Mutating an antibody Fv against O04291

The target is the protein with UniProt accession O04291: DANNPAGLLSIAEEALAEFLSKATGTAVDWVQMIGMKPGPDSIGIVAISRNCSGIAARACGLVSLEPMKVAEILKDRPSWLRDCRSVDTLSVIPAGNGGTIELIYTQMYAPTTLAAARDFWTLRYSTCLEDGSYVVCERSLTSATGGPTGPPSSNFVRAEMKPSGFLIRPCDGGGSILHIVDHVDLDAWSVPEVMRPLYESSKILAQKMTVAALRHVRQIAQETSGEVQ

The starting Fv, numbered sequentially along each chain: VH: QVQLVQSGAEVKKPGASVKVSCKGSGYTFTAYYMYWVRQAPGQGLEWIGYINPNSGATTYNQKFKDRATMTVDKSISTAYMELSRLRSDDTAVYYCTRSGSEYPHYMDVWGQGTLVTVSS VL: DIVMTQSPDSLAVSLGERATINCKSSQSVFYSRNNKNYLTWYQQKPGQPPKLLIYWASTRESGVPDRFSGSGSGTDFTLTISSLQAEDVAVYHCQQYYSLPFTFGQGTKLEIK

Predicted starting complex, target first:
């Protein structure tokens, strides 16, 4: 499968469709967080999941950079995600319409002294939609999805990213509306059972990634004296 | 063309239940949240709740939580709202309405309404 | 619950004149993290269900004439019809979707003078 670009494109397109359904549709049972007190609504999160595998969060924000620039910044995960230890892009495959498919190995720092650090083996698909929106979506490659086997997971617990990513829509008057969906399963089974409720309720991890991305893009826009507000 | 077609008018006695149906057509039924809203005669609109037709998950306005039940049958693209222990002040036109596809959402398509009259 | 209060309850405006409808929320419906006001306006003609006009306080729905405009922020919002036409006779409702439960204003009836 690593040598089959059509197979990888099929995985990428299915991930994109699922991601868009999460970002704009009903693929996840979202609980709206806007206006809830005392909710987790302090930093740009607009919804969190219920009744799904893993933990999902959705955020929406206005940023004062053009869509392609926002996508470029967010692809550099170590620059905005504090817990990201490393990102290795092992393969880059052009998709036929100007998009790209990347095979990525990511290592994260351990979230606590009680849990092993996690790693991810993922396919990331970047493309421009017909309405001018830019999308960067990503999902883990597993035996269930097909695709090439990733690096061995020595000293890490392999976690699963379900289709997640960024939908970046151009605004009238410049700038972008950034939609973020972050849907991960950190394999709570590797945590001692007495500690599992802390991890299973740790929507904080998904929220951290979502908040970090939004804050970083806003900060970059401010530092460049952005051409748009 | 996107349509929501609701069941016909109902007359009920106090204490009874009513179940209103709403059939969606012209779009992928499971891809959009479904909302229920009512309007008592000469009064404003009142939100009852919404359902995710893909999963069946519901969120209710607390005012209706113990009396309203929203369900879907996705095989026939139909949503239902049942209101139990009816009172005379439940007399209203009941609407189903679909969310928009963009987030944050607005209610972009409305059913024609179902008049429910509760009288002795 | 966020209470939405419209004013006036009814008004009559001559054809071609400007109509102004106000909506006030008991709490802010502005979300500073995305700079959006979570407020919609609906038009409800006699015997018909409501129809979406404006969302995010000021964004017109596709197909809505540009004589309709929305403005305001936070707690105070305005729907303006710049040149009233006969087909604009309706009840107009504001609605917040900032927090659950979603709530509507009581409606403003607009008639031709």
């Amino acid at each position: 499968d690593a040598n089959n670009p059509a197979g990888l494109l099929s995985i990428a397109e299915e991930a994109l469709a699922e991601f868009l359904s999460k970002a704009t549709g009903t693929a996840v049972d979202w609980v709206q967080m806007i206006g809830m007190k005392p909710g987790p609504d302090s930093i740009g999160i607009v919804a969190i999941s219920r009744n799904c595998s893993g933990i999902a969060a959705r955020a929406c924000g206005l940023v004062s950079l053009e869509p392609m620039k926002v996508a470029e910044i967010l692809k550099d995960r170590p620059s905005w995600l504090r817990d990201c230890r490393s990102v290795d892009t092992l393969s880059v495959i052009p998709a036929g319409n100007g998009g790209t498919i990347e095979l990525i190995y990511t290592q994260m720092y351990a979230p606590t002294t009680l849990a092993a650090a996690r790693d991810f083996w993922t396919l990331r698909y970047s493309t421009c939609l017909e309405d001018g929106s830019y999308v960067v979506c990503e999902r883990s490659l597993t035996s269930a999805t097909g695709g090439p086997t990733g690096p061995p997971s020595s000293n890490f617990v392999r976690a699963e990213m379900k289709p997640s990513g960024f939908l970046i829509r151009p605004c009238d008057g410049g700038g972008s509306i950034l939609h973020i969906v972050d849907h991960v399963d950190l394999d709570a089974w590797s945590v001692p059972e007495v500690m599992r409720p802390l991890y299973e309720s740790s929507k904080i991890l998904a929220q951290k990634m979502t908040v970090a991305a939004l804050r970083h893009v806003r900060q970059i826009a401010q530092e460049t004296s952005g051409e748009v507000q | 063309q996107v349509q929501l077609v609701q069941s016909g008018a109902e007359v009920k006695k106090p204490g009874a239940s009513v179940k209103v149906s709403c059939k969606g057509s012209g779009y992928t039924f499971t891809a959009y949240y479904m909302y229920w809203v009512r309007q008592a005669p000469g009064q404003g609109l009142e939100w009852i709740g919404y359902i995710n037709p893909n999963s069946g998950a519901t969120t209710y306005n607390q005012k209706f939580k113990d009396r309203a039940t929203m369900t879907v049958d996705k095989s026939i693209s139909t949503a239902y709202m049942e209101l139990s222990r009816l009172r005379s002040d439940d007399t209203a036109v009941y609407y189903c309405t679909r969310s928009g596809s963009e987030y944050p959402h607005y209610m972009d398509v409305w059913g024609q309404g179902t008049l429910v009259t509760v009288s002795s | 619950d966020i209470v939405m209060t419209q004013s006036p309850d009814s008004l009559a405006v001559s054809l071609g004149e400007r109509a102004t409808i106000n909506c006030k929320s008991s709490q802010s419906v502005f979300y500073s993290r995305n700079n959006k006001n979570y407020l919609t306006w609906y038009q409800q003609k006699p015997g018909q269900p409501p129809k979406l006009l404006i969302y995010w306080a000021s964004t017109r729905e596709s197909g809505v004439p540009d004589r309709f405009s929305g403005s305001g922020s936070g707690t105070d919002f305005t729907l303006t019809i710049s040149s009233l036409q006969a087909e604009d006779v309706a009840v107009y409702h504001c609605q917040q979707y900032y927090s659950l439960p979603f709530t509507f204003g009581q409606g403003t009836k607009l008639e031709i003078k």

Every structure and binding outcome here comes from prediction, not measurement.

Problem: The starting Fv, our initial reference, has no reliable pose on the target. What happens with heavy-chain His105Ser and light-chain Arg33Ser?

Solution: Predicted binding is unchanged, and the pose stays uncertain. Neither mutation is kept.

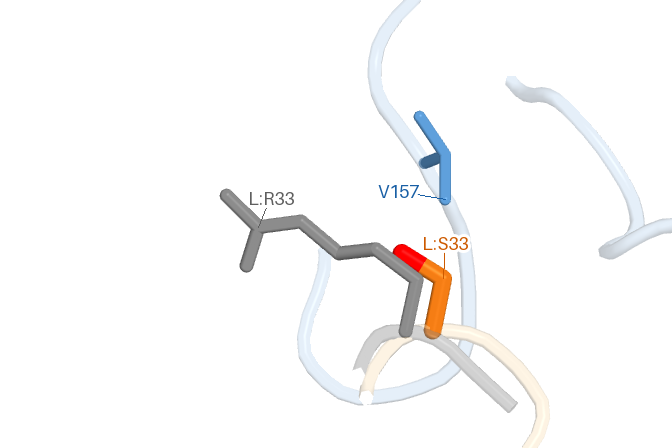
Light-chain Arg33Ser overlaid near target Val157, with the old side chain gray, the new one orange and the target blue. Throughout, dashed lines are the polar contacts of just the one model drawn; the text follows the consensus of the predictions, so the two can differ.

Problem: With no dependable contacts to go on, how do heavy-chain Asn54Tyr and light-chain Ser99Asn fare?

Solution: The design scores as poorly as the reference and finds no clear pose. Both are dropped.

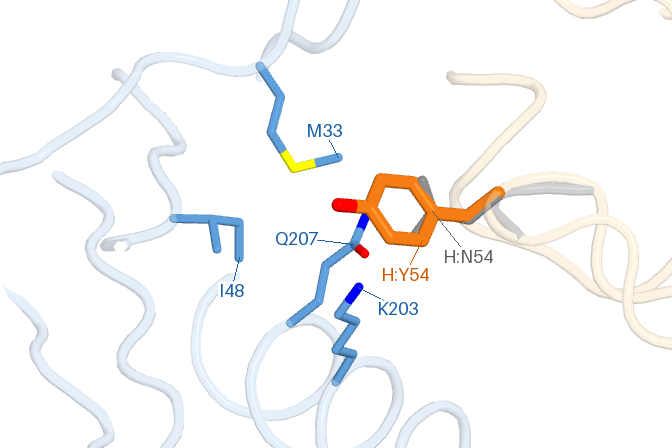
Heavy-chain Asn54Tyr overlaid near target Met33, Ile48, Lys203 and Gln207.

Problem: Does heavy-chain Ala31Ser, which adds a hydroxyl to CDR-H1, make a difference?

Solution: Predicted binding stays poor and the placement unresolved, so the reference stands.

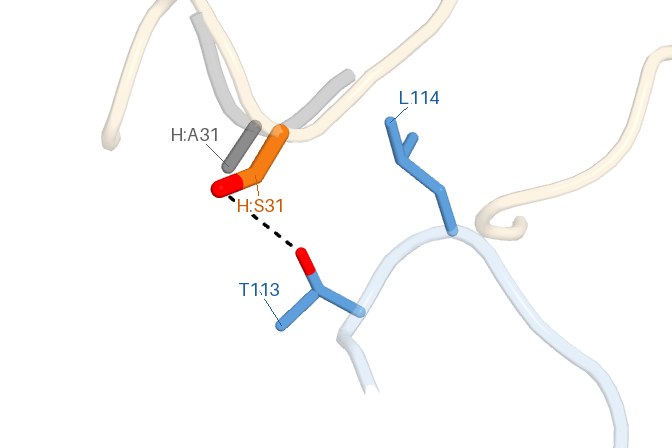
Heavy-chain Ala31Ser overlaid near target Thr113 and Leu114.

Problem: What about heavy-chain Tyr103Lys, trading a CDR-H3 aromatic ring for a flexible, positive side chain?

Solution: This design scores far above the reference and replaces it. A clear pose emerges, with Lys103 against target Tyr105. Lysine may fit where a ring cannot, and its charge may suit nearby target Asp88.

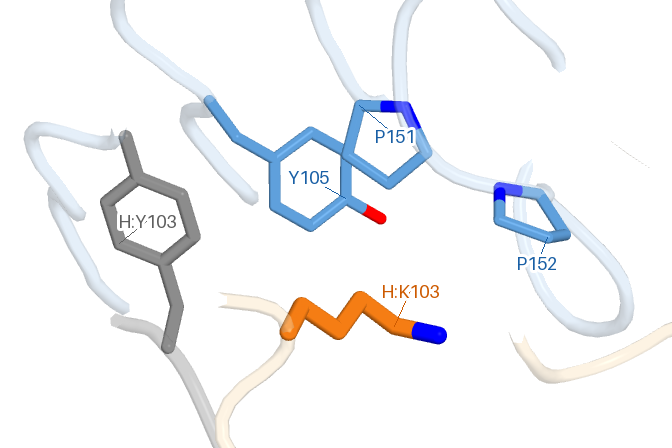
Heavy-chain Tyr103Lys overlaid near target Tyr105, Pro151 and Pro152.

Problem: What comes of heavy-chain Tyr33Gln, Asn54Tyr and His105Asp with light-chain Ser99Tyr? Heavy-chain Tyr33 hydrogen-bonds to the target backbone at Thr149 and Gly150 and lies along Gly150 to Pro152. Asn54 grazes target Pro152 and Ser153, His105 rests on target Leu90, and light-chain Ser99 bonds to the target's Val92 backbone.

Solution: Predicted binding is sharply reduced, and the mutations are discarded. The pose becomes uncertain. Losing the Tyr33 ring or putting a charge beside Leu90 could be responsible, but neither is tested alone.

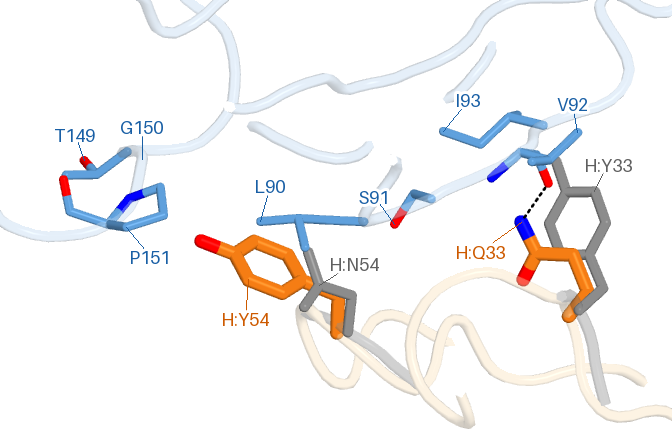
Heavy-chain Tyr33Gln and Asn54Tyr overlaid near target Leu90 to Ile93 and Thr149 to Pro151.

Problem: How do heavy-chain Thr59Gln and Lys103Phe fare with light-chain Tyr31Lys? Thr59 touches target Pro148 and hydrogen-bonds to Thr149, while Lys103 meets target Tyr105. Tyr31 lies against target Thr89, Val92 and Glu102, hydrogen-bonding to the last.

Solution: The design scores far below the reference, which stays. No reliable pose remains, perhaps because several separate footholds are disturbed together.

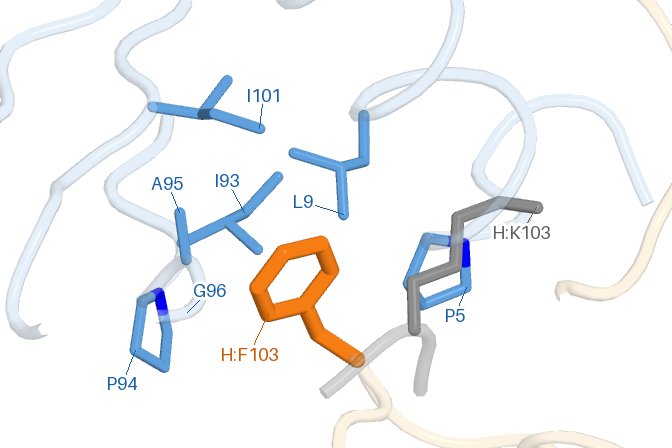
Heavy-chain Lys103Phe overlaid near target Pro5, Leu9 and Ile93 to Gly96.

Problem: What follows from heavy-chain Lys103Tyr and His105Phe with light-chain Arg33Ser? The heavy-chain pair contact target Tyr105 and Leu90, respectively. Arg33 forms a salt bridge with target Glu72 but sits near the target's positive Lys75 and Arg124.

Solution: The combination is predicted to impair binding severely and is dropped. The defined pose disappears. Restoring Tyr103 is the likely culprit, since replacing it first produced that pose.

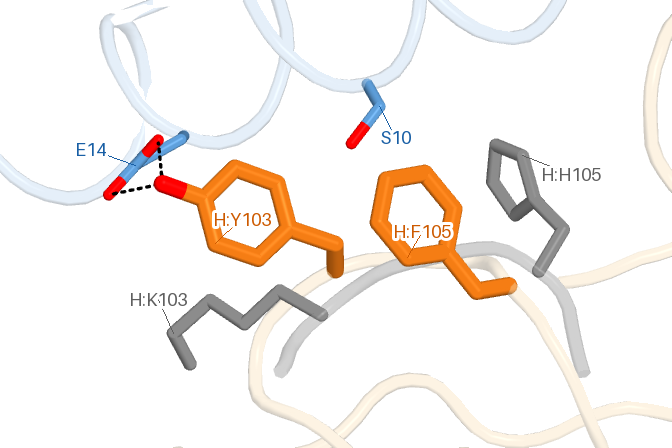
Heavy-chain Lys103Tyr and His105Phe overlaid near target Ser10 and Glu14.

Problem: What if heavy-chain Ala31Gly and Ala57Gly join light-chain Phe30Leu, Arg33Ser and Phe102Leu? Ala31 brushes target Pro152, Ala57 rests on target Thr149, and Arg33 pairs with target Glu72 while pressing against Lys75. Neither phenylalanine consistently touches the target.

Solution: Predicted binding is improved, making this the reference. Ser33 gives up the salt bridge and only brushes Lys75, both glycines make faint contact, and the leucines make no steady contact. Heavy-chain Asn52, Thr58 and Thr59 lose some interactions with Thr149. Relief of charge repulsion may outweigh these losses, though no single mutation can take the credit.

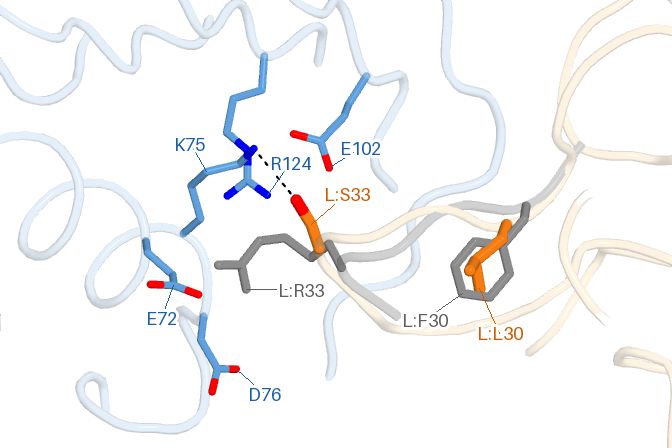
Light-chain Arg33Ser and Phe30Leu with target Glu72, Lys75, Asp76, Glu102 and Arg124.

Problem: Heavy-chain Lys103 now lightly touches target Asp88, and light-chain Asn34 skims target Thr89. What do Lys103Ser and Asn34Tyr do at these positions?

Solution: They score far below the reference and are set aside. The Fv can no longer be placed reliably, possibly because tyrosine crowds the strand at Thr89 while a useful charge is lost.

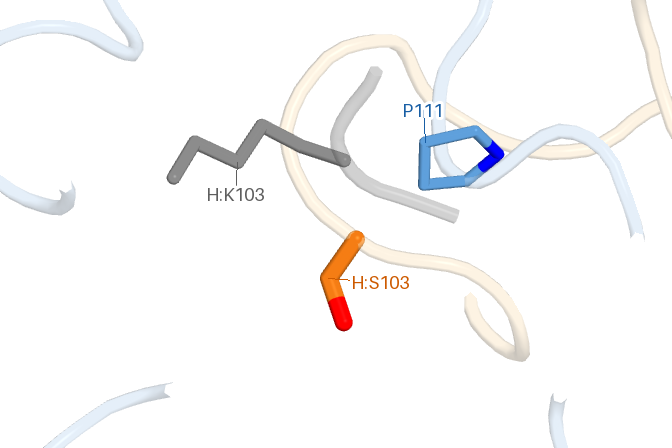
Heavy-chain Lys103Ser overlaid near target Pro111.

Problem: What if heavy-chain Lys103Ser comes instead with heavy-chain Ser55Tyr? The old residues make glancing contact with target Asp88 and Thr149, respectively.

Solution: Predicted binding is reduced, so the reference holds. A pose survives, with Ser103 against target Tyr105 and Pro151 and Tyr55 grazing target Ser153. Heavy-chain Gln62 and Lys65 reach target Asp1, and light-chain Tyr31 hydrogen-bonds to target Lys75. These gains do not explain the decline, but losing the charge near Asp88 might.

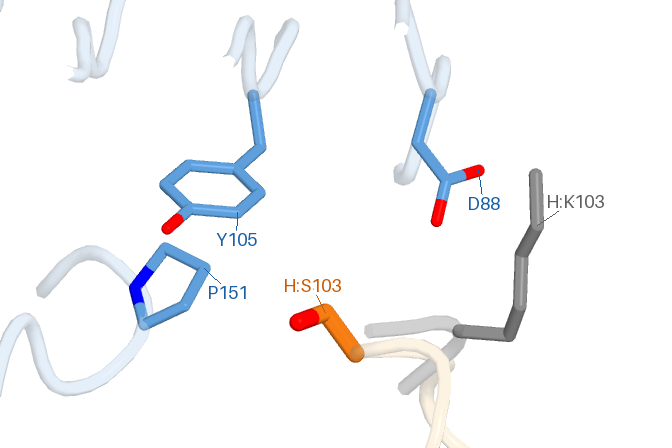
Heavy-chain Lys103Ser with target Asp88, Tyr105 and Pro151.

Problem: How do heavy-chain Asn54Tyr, Glu102Ser and Pro104Ala compare with the reference? Asn54 just reaches target Pro152 and Ser153, Glu102 has no steady partner on the target, and Pro104 brushes target Leu90.

Solution: They are predicted to improve binding, and the design becomes the reference. Tyr54 lies along target Pro152, Ser153 and Ser154. Ser102 skims target Leu90, Tyr105 and Pro151, Ala104 still brushes Leu90, and light-chain Tyr38 gains packing against target Thr89. Aromatic rings suit proline surfaces, and removing a negative charge may help near target Asp88, but the contributions cannot be separated.

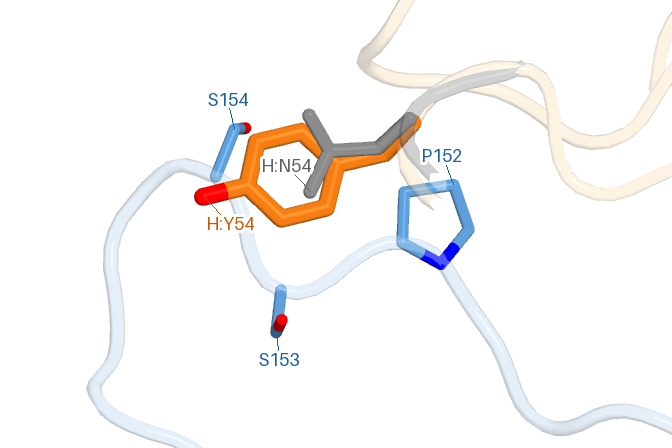
Heavy-chain Asn54Tyr with target Pro152, Ser153 and Ser154.

Problem: What is the effect of heavy-chain Gly31Asp and Thr97Ala with light-chain Ser99Asn? Gly31 grazes target Pro152 and Ser154, Thr97 has no lasting target contact, and Ser99 skims target Ser91 and Val92.

Solution: Predicted binding is essentially unchanged, and the reference is retained. Asp31 hydrogen-bonds to Ser154, Asn99 to the Val92 backbone, and heavy-chain Gln62 to target Asp1. These bonds may merely replace ones made with water.

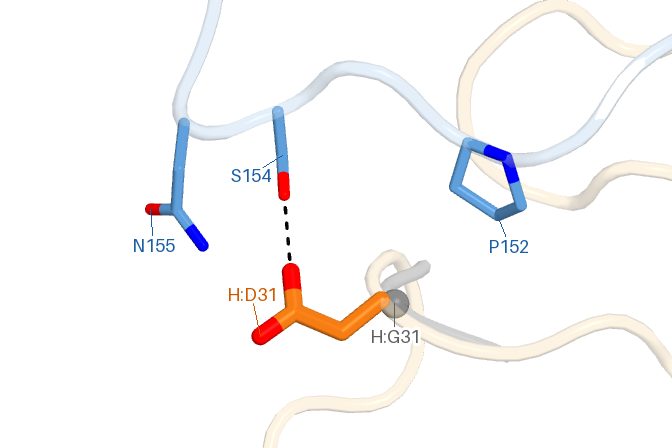
Heavy-chain Gly31Asp with target Pro152, Ser154 and Asn155.

Problem: Light-chain Tyr98 sits against target Val92, and their backbones share a hydrogen bond. What does Tyr98Trp do?

Solution: It scores far below the reference and is rejected. No dependable pose remains, suggesting that the larger ring does not fit where the backbones meet.

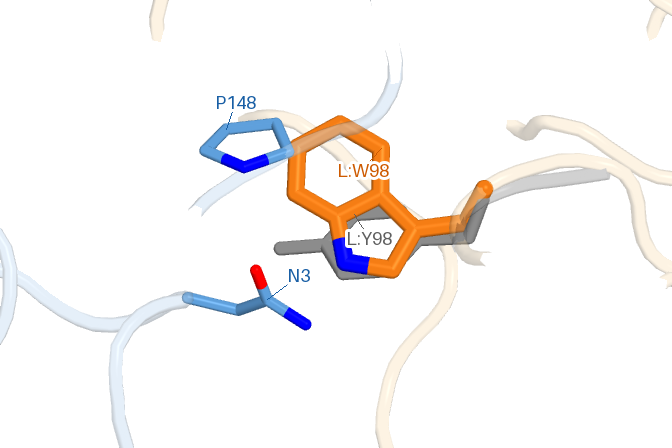
Light-chain Tyr98Trp overlaid near target Asn3 and Pro148.

Problem: And what about light-chain Tyr98Ile, at the same contact with target Val92?

Solution: It scores about level with the reference, so tyrosine stays. Isoleucine preserves both the packing and the backbone bond, and the heavy-chain Tyr60 backbone gains a hydrogen bond to target Asn3. An aromatic ring appears unnecessary here.

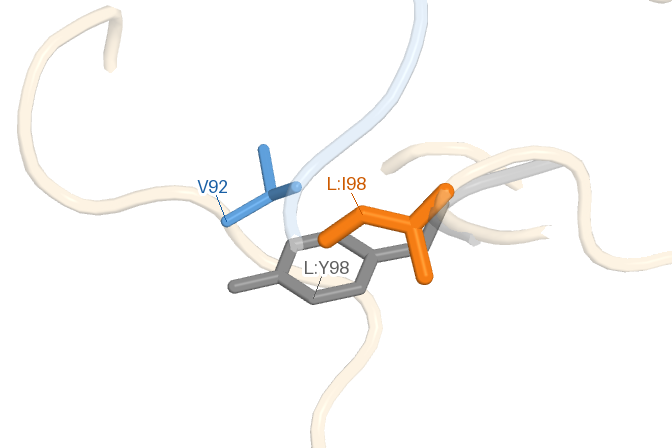
Light-chain Tyr98Ile with target Val92.

The best design overall scores far above the start. It carries heavy-chain Ala31Gly, Asn54Tyr, Ala57Gly, Glu102Ser, Tyr103Lys and Pro104Ala, plus light-chain Phe30Leu, Arg33Ser and Phe102Leu: VH: QVQLVQSGAEVKKPGASVKVSCKGSGYTFTGYYMYWVRQAPGQGLEWIGYINPYSGGTTYNQKFKDRATMTVDKSISTAYMELSRLRSDDTAVYYCTRSGSSKAHYMDVWGQGTLVTVSS VL: DIVMTQSPDSLAVSLGERATINCKSSQSVLYSSNNKNYLTWYQQKPGQPPKLLIYWASTRESGVPDRFSGSGSGTDFTLTISSLQAEDVAVYHCQQYYSLPLTFGQGTKLEIK

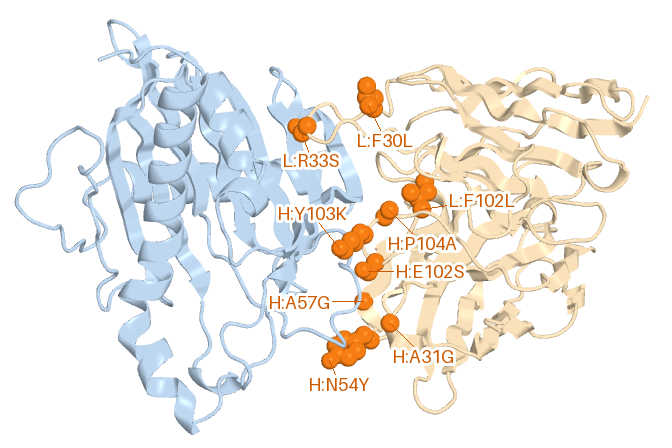
The final complex, with the target pale blue, the Fv pale orange and mutated side chains as orange spheres.

Along the target loop from Pro148 to Ser154, the predictions favor rings and neutral hydrogen-bonding side chains. Heavy-chain Tyr33, Tyr50, Asn52 and Thr59 bond to its backbone, while heavy-chain Tyr54 and light-chain Leu100 cover its ends.

On the target's strands, they favor lysine at heavy-chain 103, which ends up in a salt bridge with Asp88, and heavy-chain His105 against Leu90. Light-chain Tyr31 and Tyr38 hydrogen-bond to target Glu102 and the Thr89 backbone, respectively, and either tyrosine or isoleucine at light-chain 98 suits target Val92. A small, neutral serine at light-chain 33 hydrogen-bonds to target Lys75.

The predictions argue most clearly against tyrosine at heavy-chain 103 and tryptophan at light-chain 98. Other replacements of heavy-chain Lys103, Tyr33 or His105, or of light-chain Tyr31 or Asn34, look risky, though they appear only in combinations. Extra hydrogen bonds alone need not improve predicted binding.